Client: The target is a bacterial phage tail protein, possibly just one domain of it: MSVINRATAHYAAQERLIISVPEWGDESGPLMVHVFPMTMAEVNLMQKIASKKASNIEQAANIIVVKAKDESGKRIFSINDRDKLMQEADYRVVSRIAEKIEEHFFGDLDTHKGNSDATPSDATS

My starting design is a 65-residue minibinder: GEEETTRAAYRVFQRKRPQFVDDVDDNLTDAEVDARVEKLMDSGNGWAFSSFLRVFRKKVAEENQ

The predicted pose of the binder on its target:
Amino acid sequence: MSVINRATAHYAAQERLIISVPEWGDESGPLMVHVFPMTMAEVNLMQKIASKKASNIEQAANIIVVKAKDESGKRIFSINDRDKLMQEADYRVVSRIAEKIEEHFFGDLDTHKGNSDATPSDATS
Amino acid sequence: GEEETTRAAYRVFQRKRPQFVDDVDDNLTDAEVDARVEKLMDSGNGWAFSSFLRVFRKKVAEENQ
């Protein structure tokens, strides 16, 4: 087995995030959004489409069009769907999906120990 | 306040996600952190720190409840 096959096998074996989106479902049930680990192509795509001045809402749409996949790993939305997500989709649904994706990729963090200057308030663990 | 939280988020971010920063340095002063955050937010990797910071702020708020 070549090293490249071991690299892709490692990627494919990692746990995916699954987000239920009943608002965008059909008669067979809610839309199930699959989120795979970041690839280098997706990091590069985010760099290309992300503006320094992007609002939180624009970034939510960017994250969704890059990371929301169907069960087979194909993107559910094209980059061209970003404007429709911005203009014609419910802000609450778009934001919920984006927040779940962000928490998945960035939620493994310790805000207390080893970062004593990280906490802005008196409350600690 | 917000400045302290952003600095703390950056210090964790550079360790957890070193691929998005030029180098990791655990001995930065607060002023040096502020400069690095500004540079990062002006770069093509600003999206990653922006997302991380949102998650970091939420975790801090939850721990203060």

What is the site like?

Consultant: It combines helical target residues, including V43, M46, Q59, E102 and F106, with loops around K52 and L109. Every structure and outcome here comes from computation, not experiment.

Client: Does a variant with R to V at position 17, G to Y at 44 and F to Y at 52 keep the predicted affinity intact?

Consultant: No, it drops sharply. Binder loop residue 17 loses its hydrogen bond to the target's F105 backbone and its contact with F106. Y44 reaches target K52, and helical Y52 adds a bond to the target's D110 backbone, but the pose shifts. No substitution can be blamed individually.

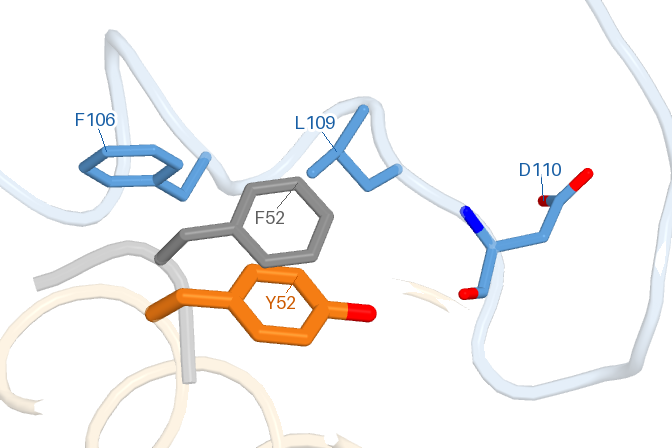
F to Y at position 52 beside target F106, L109 and D110, with the old side chain gray, the new orange and the target blue. Each close-up shows one of several predicted models, with close polar atoms joined by dashes; the discussion ignores those that don't recur across predictions.

Client: Could you check whether G to K at position 44 makes a stronger partner than the baseline, our best design so far?

Consultant: No, an equivalent one is predicted. This loop lysine rests against target Q47, which glycine only grazes, but the binder moves and loses hydrogen bonds to target Q59.

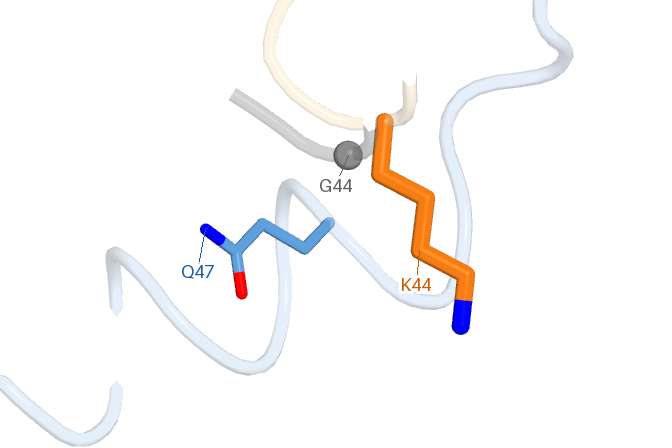
G to K at position 44, with target Q47.

Client: Might K to I at position 58 bind more poorly?

Consultant: Yes, poorer binding is expected. Neither side chain on this third helix holds the target steadily. The pose shifts and binder S51 loses its bond to target Q59, so the effect may be indirect.

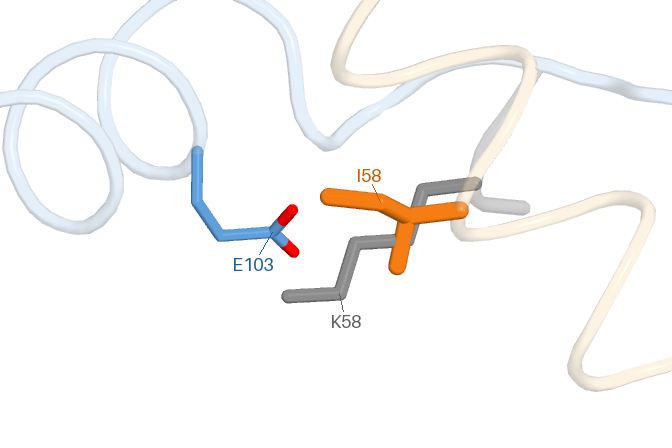
K to I at position 58, with target E103.

Client: Estimate whether M to L at position 41 improves, impairs or maintains binding.

Consultant: It likely maintains predicted binding. Both residues, on the second helix, merely brush target K52.

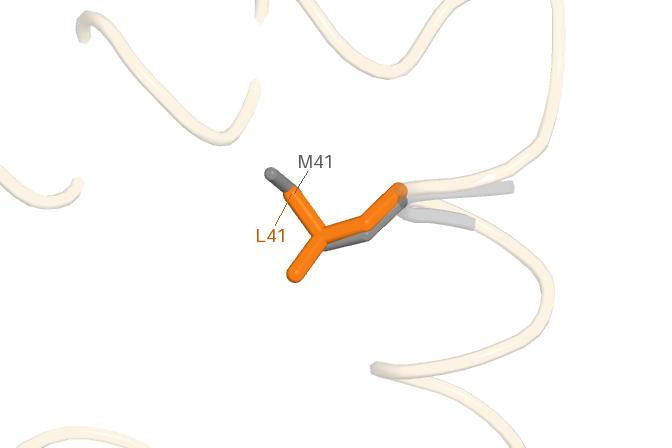
M to L at position 41, with no target residue close enough to draw.

Client: Do V to K at position 12, R to F at 15 and F to Y at 52 do anything to binding?

Consultant: Yes, they greatly weaken it in the prediction, leaving no reliable pose to interpret. Positions 12 and 15, on the first helix, start with little contact. Y52 appears in both badly weakened variants, so its hydroxyl may suit the greasy target F106 and L109 poorly, though it is never tried alone.

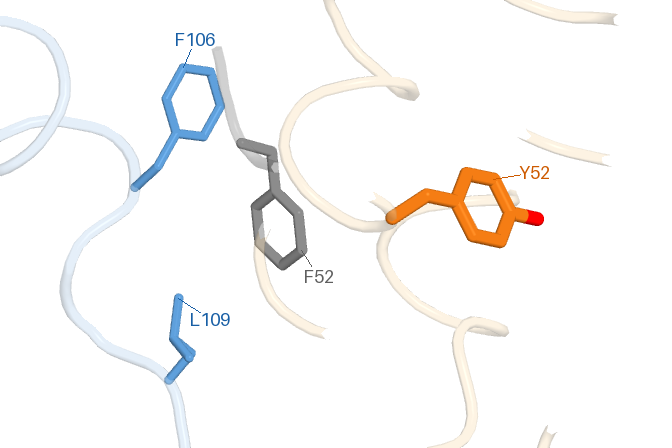
F to Y at position 52, overlaid on the earlier pose beside target F106 and L109.

Client: Does affinity survive R to Y at position 17, D to M at 42 and G to K at 44?

Consultant: Predicted affinity actually increases, making this the baseline. Y17 keeps arginine's contacts with target F105 and F106. M42, on the second helix, trades a backbone hydrogen bond to target K52 for packing along K52 and K53, whose long aliphatic stems suit methionine. Binder K16 also reaches target D108 and L109. K44 is neutral alone, suggesting the other substitutions or the combination matter.

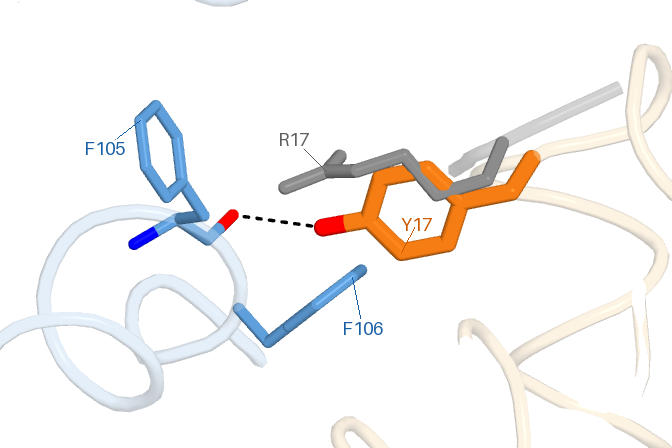
R to Y at position 17, with target F105 and F106.

Client: Do E to R at position 38, R to A at 54 and F to S at 56 give a stronger partner?

Consultant: No, a far weaker one is predicted, with no dependable pose. In the baseline, binder E38 and R54 form salt bridges with target K53 and E102, while F56 covers target L109 and T111. Reversing one charge and shortening the other side chains plausibly removes too much support.

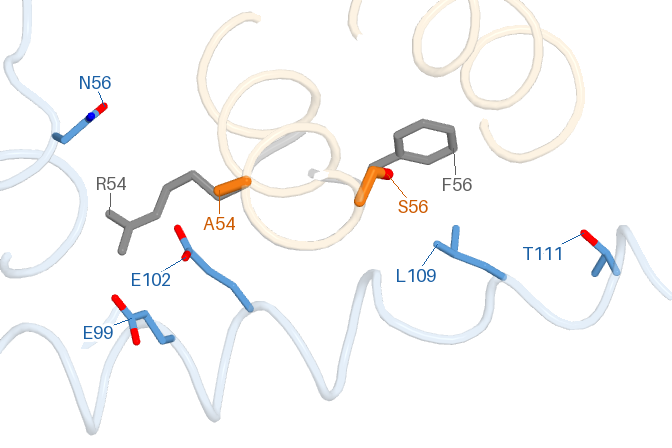
R to A at position 54 and F to S at 56, with target N56, E99, E102, L109 and T111.

Client: Should V to Q at position 60 bind more poorly?

Consultant: No, predicted binding is similar. This valine, late in the third helix, only skims target T111, so little is lost when glutamine finds no lasting contact.

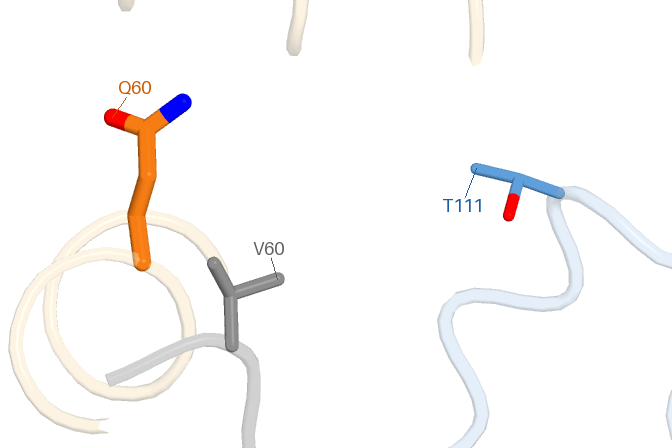
V to Q at position 60, with target T111.

Client: What is your estimate for V to Q at position 12, A to P at 48 and F to Y at 56?

Consultant: They likely improve modelled binding, and all enter the baseline. Where valine hardly reaches, Q12 lies against target L109 and D110, and its amide can supply the new bond to the D110 backbone. Y56 preserves the ring's contacts with target L109 and T111, while P48, like alanine, just brushes F106. Q12 shows the clearest change, but its share is not isolated.

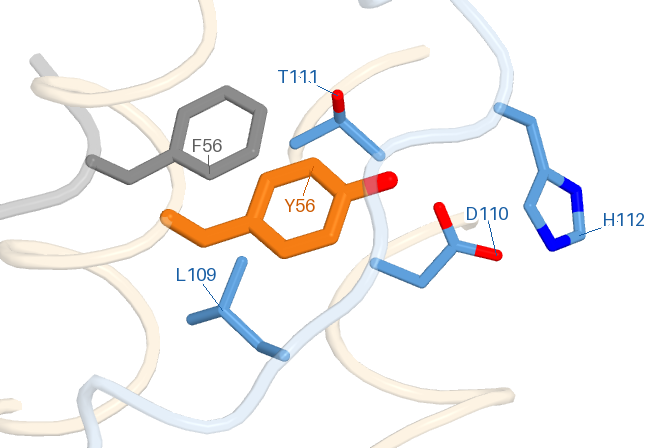
F to Y at position 56, with target L109, D110, T111 and H112.

Client: Do Y to F at position 17, P to F at 48 and E to R at 63 affect binding?

Consultant: Yes, they are predicted to weaken it. F17 still meets target F106 but lacks the hydroxyl to bond with F105. F48 gains contact with F106, and R63 bonds to target T111 as glutamate does, now through its backbone. Binder Q12 and K59 both come off target L109, which may contribute.

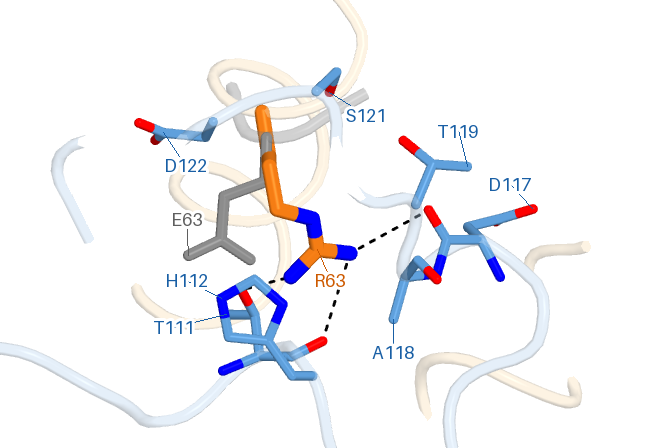
E to R at position 63, near target T111, H112 and D117.

Client: Does Y to V at position 17 alone leave affinity intact?

Consultant: No, predicted affinity drops. Valine still touches target F106 but loses the bond to F105, and new salt bridges elsewhere do not compensate. This position seems to favor a large side chain with a hydrogen-bond donor.

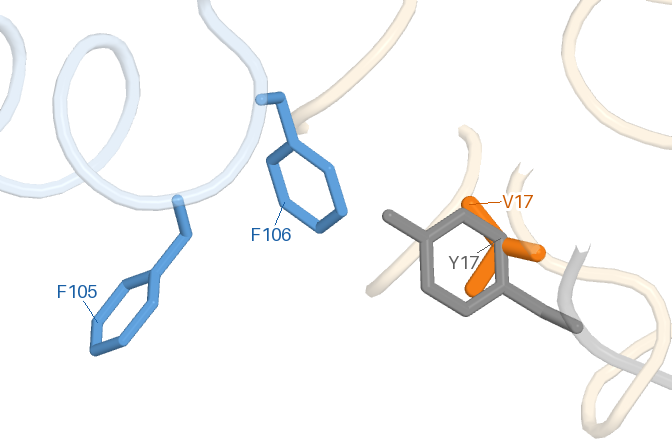
Y to V at position 17, with target F105 and F106.

Client: Could you check whether M to L at position 42, F to Q at 52 and R to H at 54 make a stronger partner?

Consultant: No, a weaker one is expected. L42 keeps the contact with target K53. Q52 puts a polar amide against hydrophobic target F106 and L109, and H54 reduces the salt bridge with target E102 to a hydrogen bond. Either could be costly.

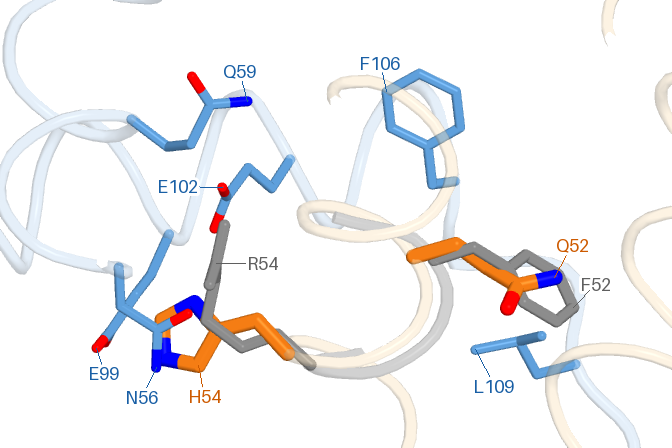
R to H at position 54 and F to Q at 52, with target N56, E102, F106 and L109 among those drawn.

Client: Might R to Q at position 57 bind more poorly?

Consultant: No, modelled binding should be similar. Neither residue, though on the third helix, engages the target consistently.

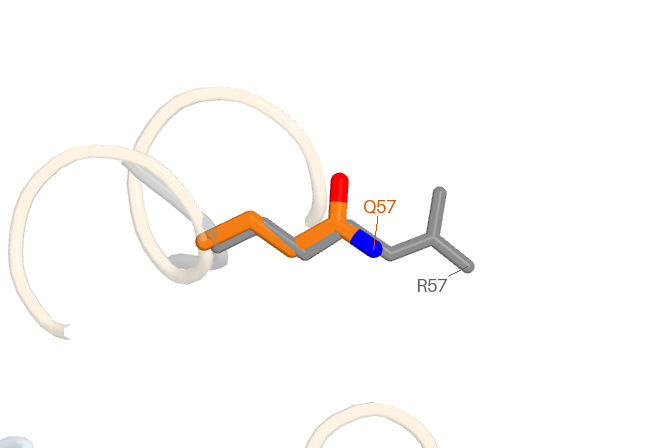
R to Q at position 57, with no target residue near enough to show.

Client: Would G to Q at position 46 improve, impair or maintain binding?

Consultant: It likely improves predicted binding, and becomes the baseline. This loop glycine has no steady contact, whereas glutamine hydrogen-bonds to target Q59, a natural amide pairing. The pose adjusts: binder S50 also bonds to Q59 and K44 settles against target A50 and S51, although N45 releases target Q47.

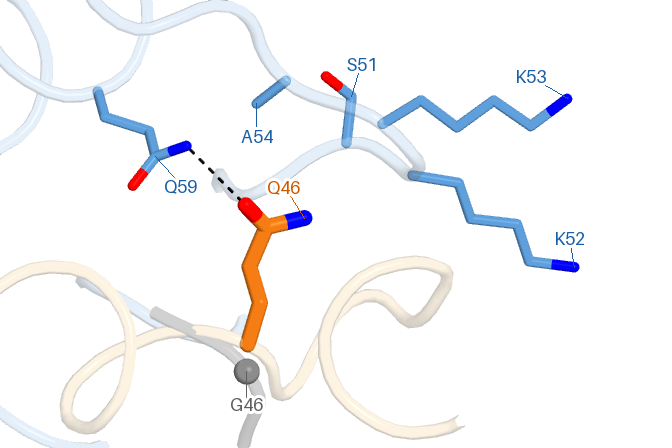
G to Q at position 46, with target Q59 and S51 through A54.

Client: Does A to D at position 8 do anything at all?

Consultant: Not really, it is predicted to be neutral. Alanine on the first helix makes no lasting contact, and aspartate only grazes target K113.

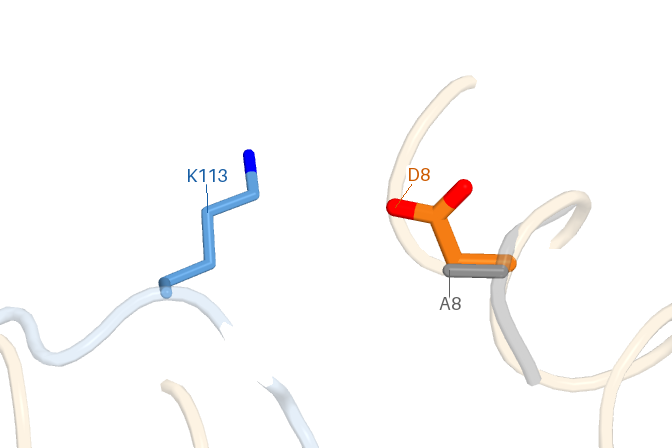
A to D at position 8, with target K113.

Client: Is affinity intact with E to Q at position 4, M to H at 42 and Q to N at 46?

Consultant: No, computed affinity falls. Position 4 stays out of contact, and N46 keeps the bond to target Q59. H42 gives up methionine's packing on target K53, and binder W47 leaves target V43, so lost packing is a plausible cause.

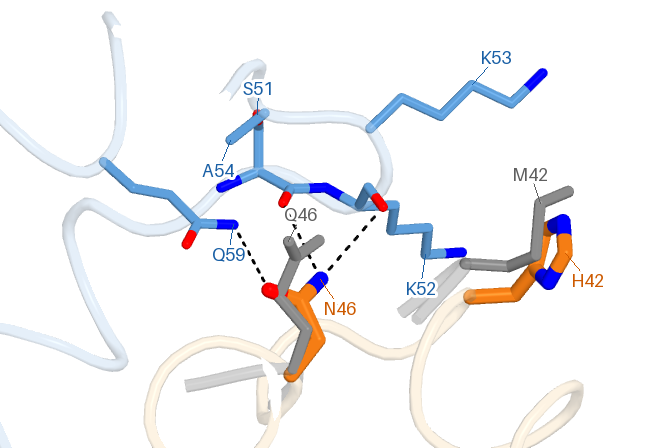
Q to N at position 46 and M to H at 42, with target Q59 and S51 through A54.

Client: Do T to W at position 5, W to Y at 47 and F to L at 52 give a stronger partner?

Consultant: No, the prediction is a weaker one. W5 finds no stable contact. Y47, in the loop, keeps target V43 and M46 but exchanges M38 for I63, while L52 still meets target F106 and L109. Smaller side chains may fill these hydrophobic surfaces less well, and binder K16 and K44 also lose packing.

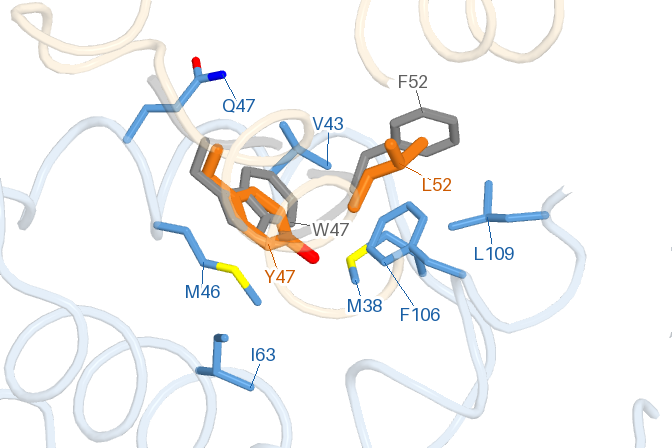
W to Y at position 47 and F to L at 52, with target M38, V43, M46, Q47, I63, F106 and L109.

Client: Which design is best overall?

Consultant: The baseline carrying Q12, Y17, M42, K44, Q46, P48 and Y56. It is predicted to bind far better than the start, with a confidently modelled interface: GEEETTRAAYRQFQRKYPQFVDDVDDNLTDAEVDARVEKLMMSKNQWPFSSFLRVYRKKVAEENQ

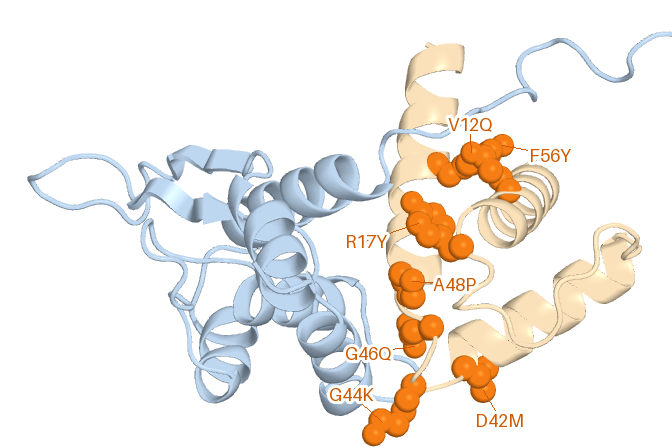
The final complex, with the target pale blue, the binder pale orange and substituted side chains as orange spheres.

Client: What does this target want from a binder?

Consultant: The predictions favor hydrophobic cover for two patches: binder W47 on target M38, V43 and M46, and binder F52, V55 and Y56 across target F106 and L109. Tyrosine at 17 beats valine beside F106, although its bond to F105 is absent from the final model.

Around these, they favor an amide at binder position 46 for target Q59, arginine at 54 for E102, glutamine at 12 for the D110 backbone and methionine at 42 along K53. They disfavor valine at 17, isoleucine at 58 and, less certainly because those substitutions come in groups, shrinking 47 or 54 and replacing F52. The substitutions tried at 8, 41, 57 and 60 make little difference.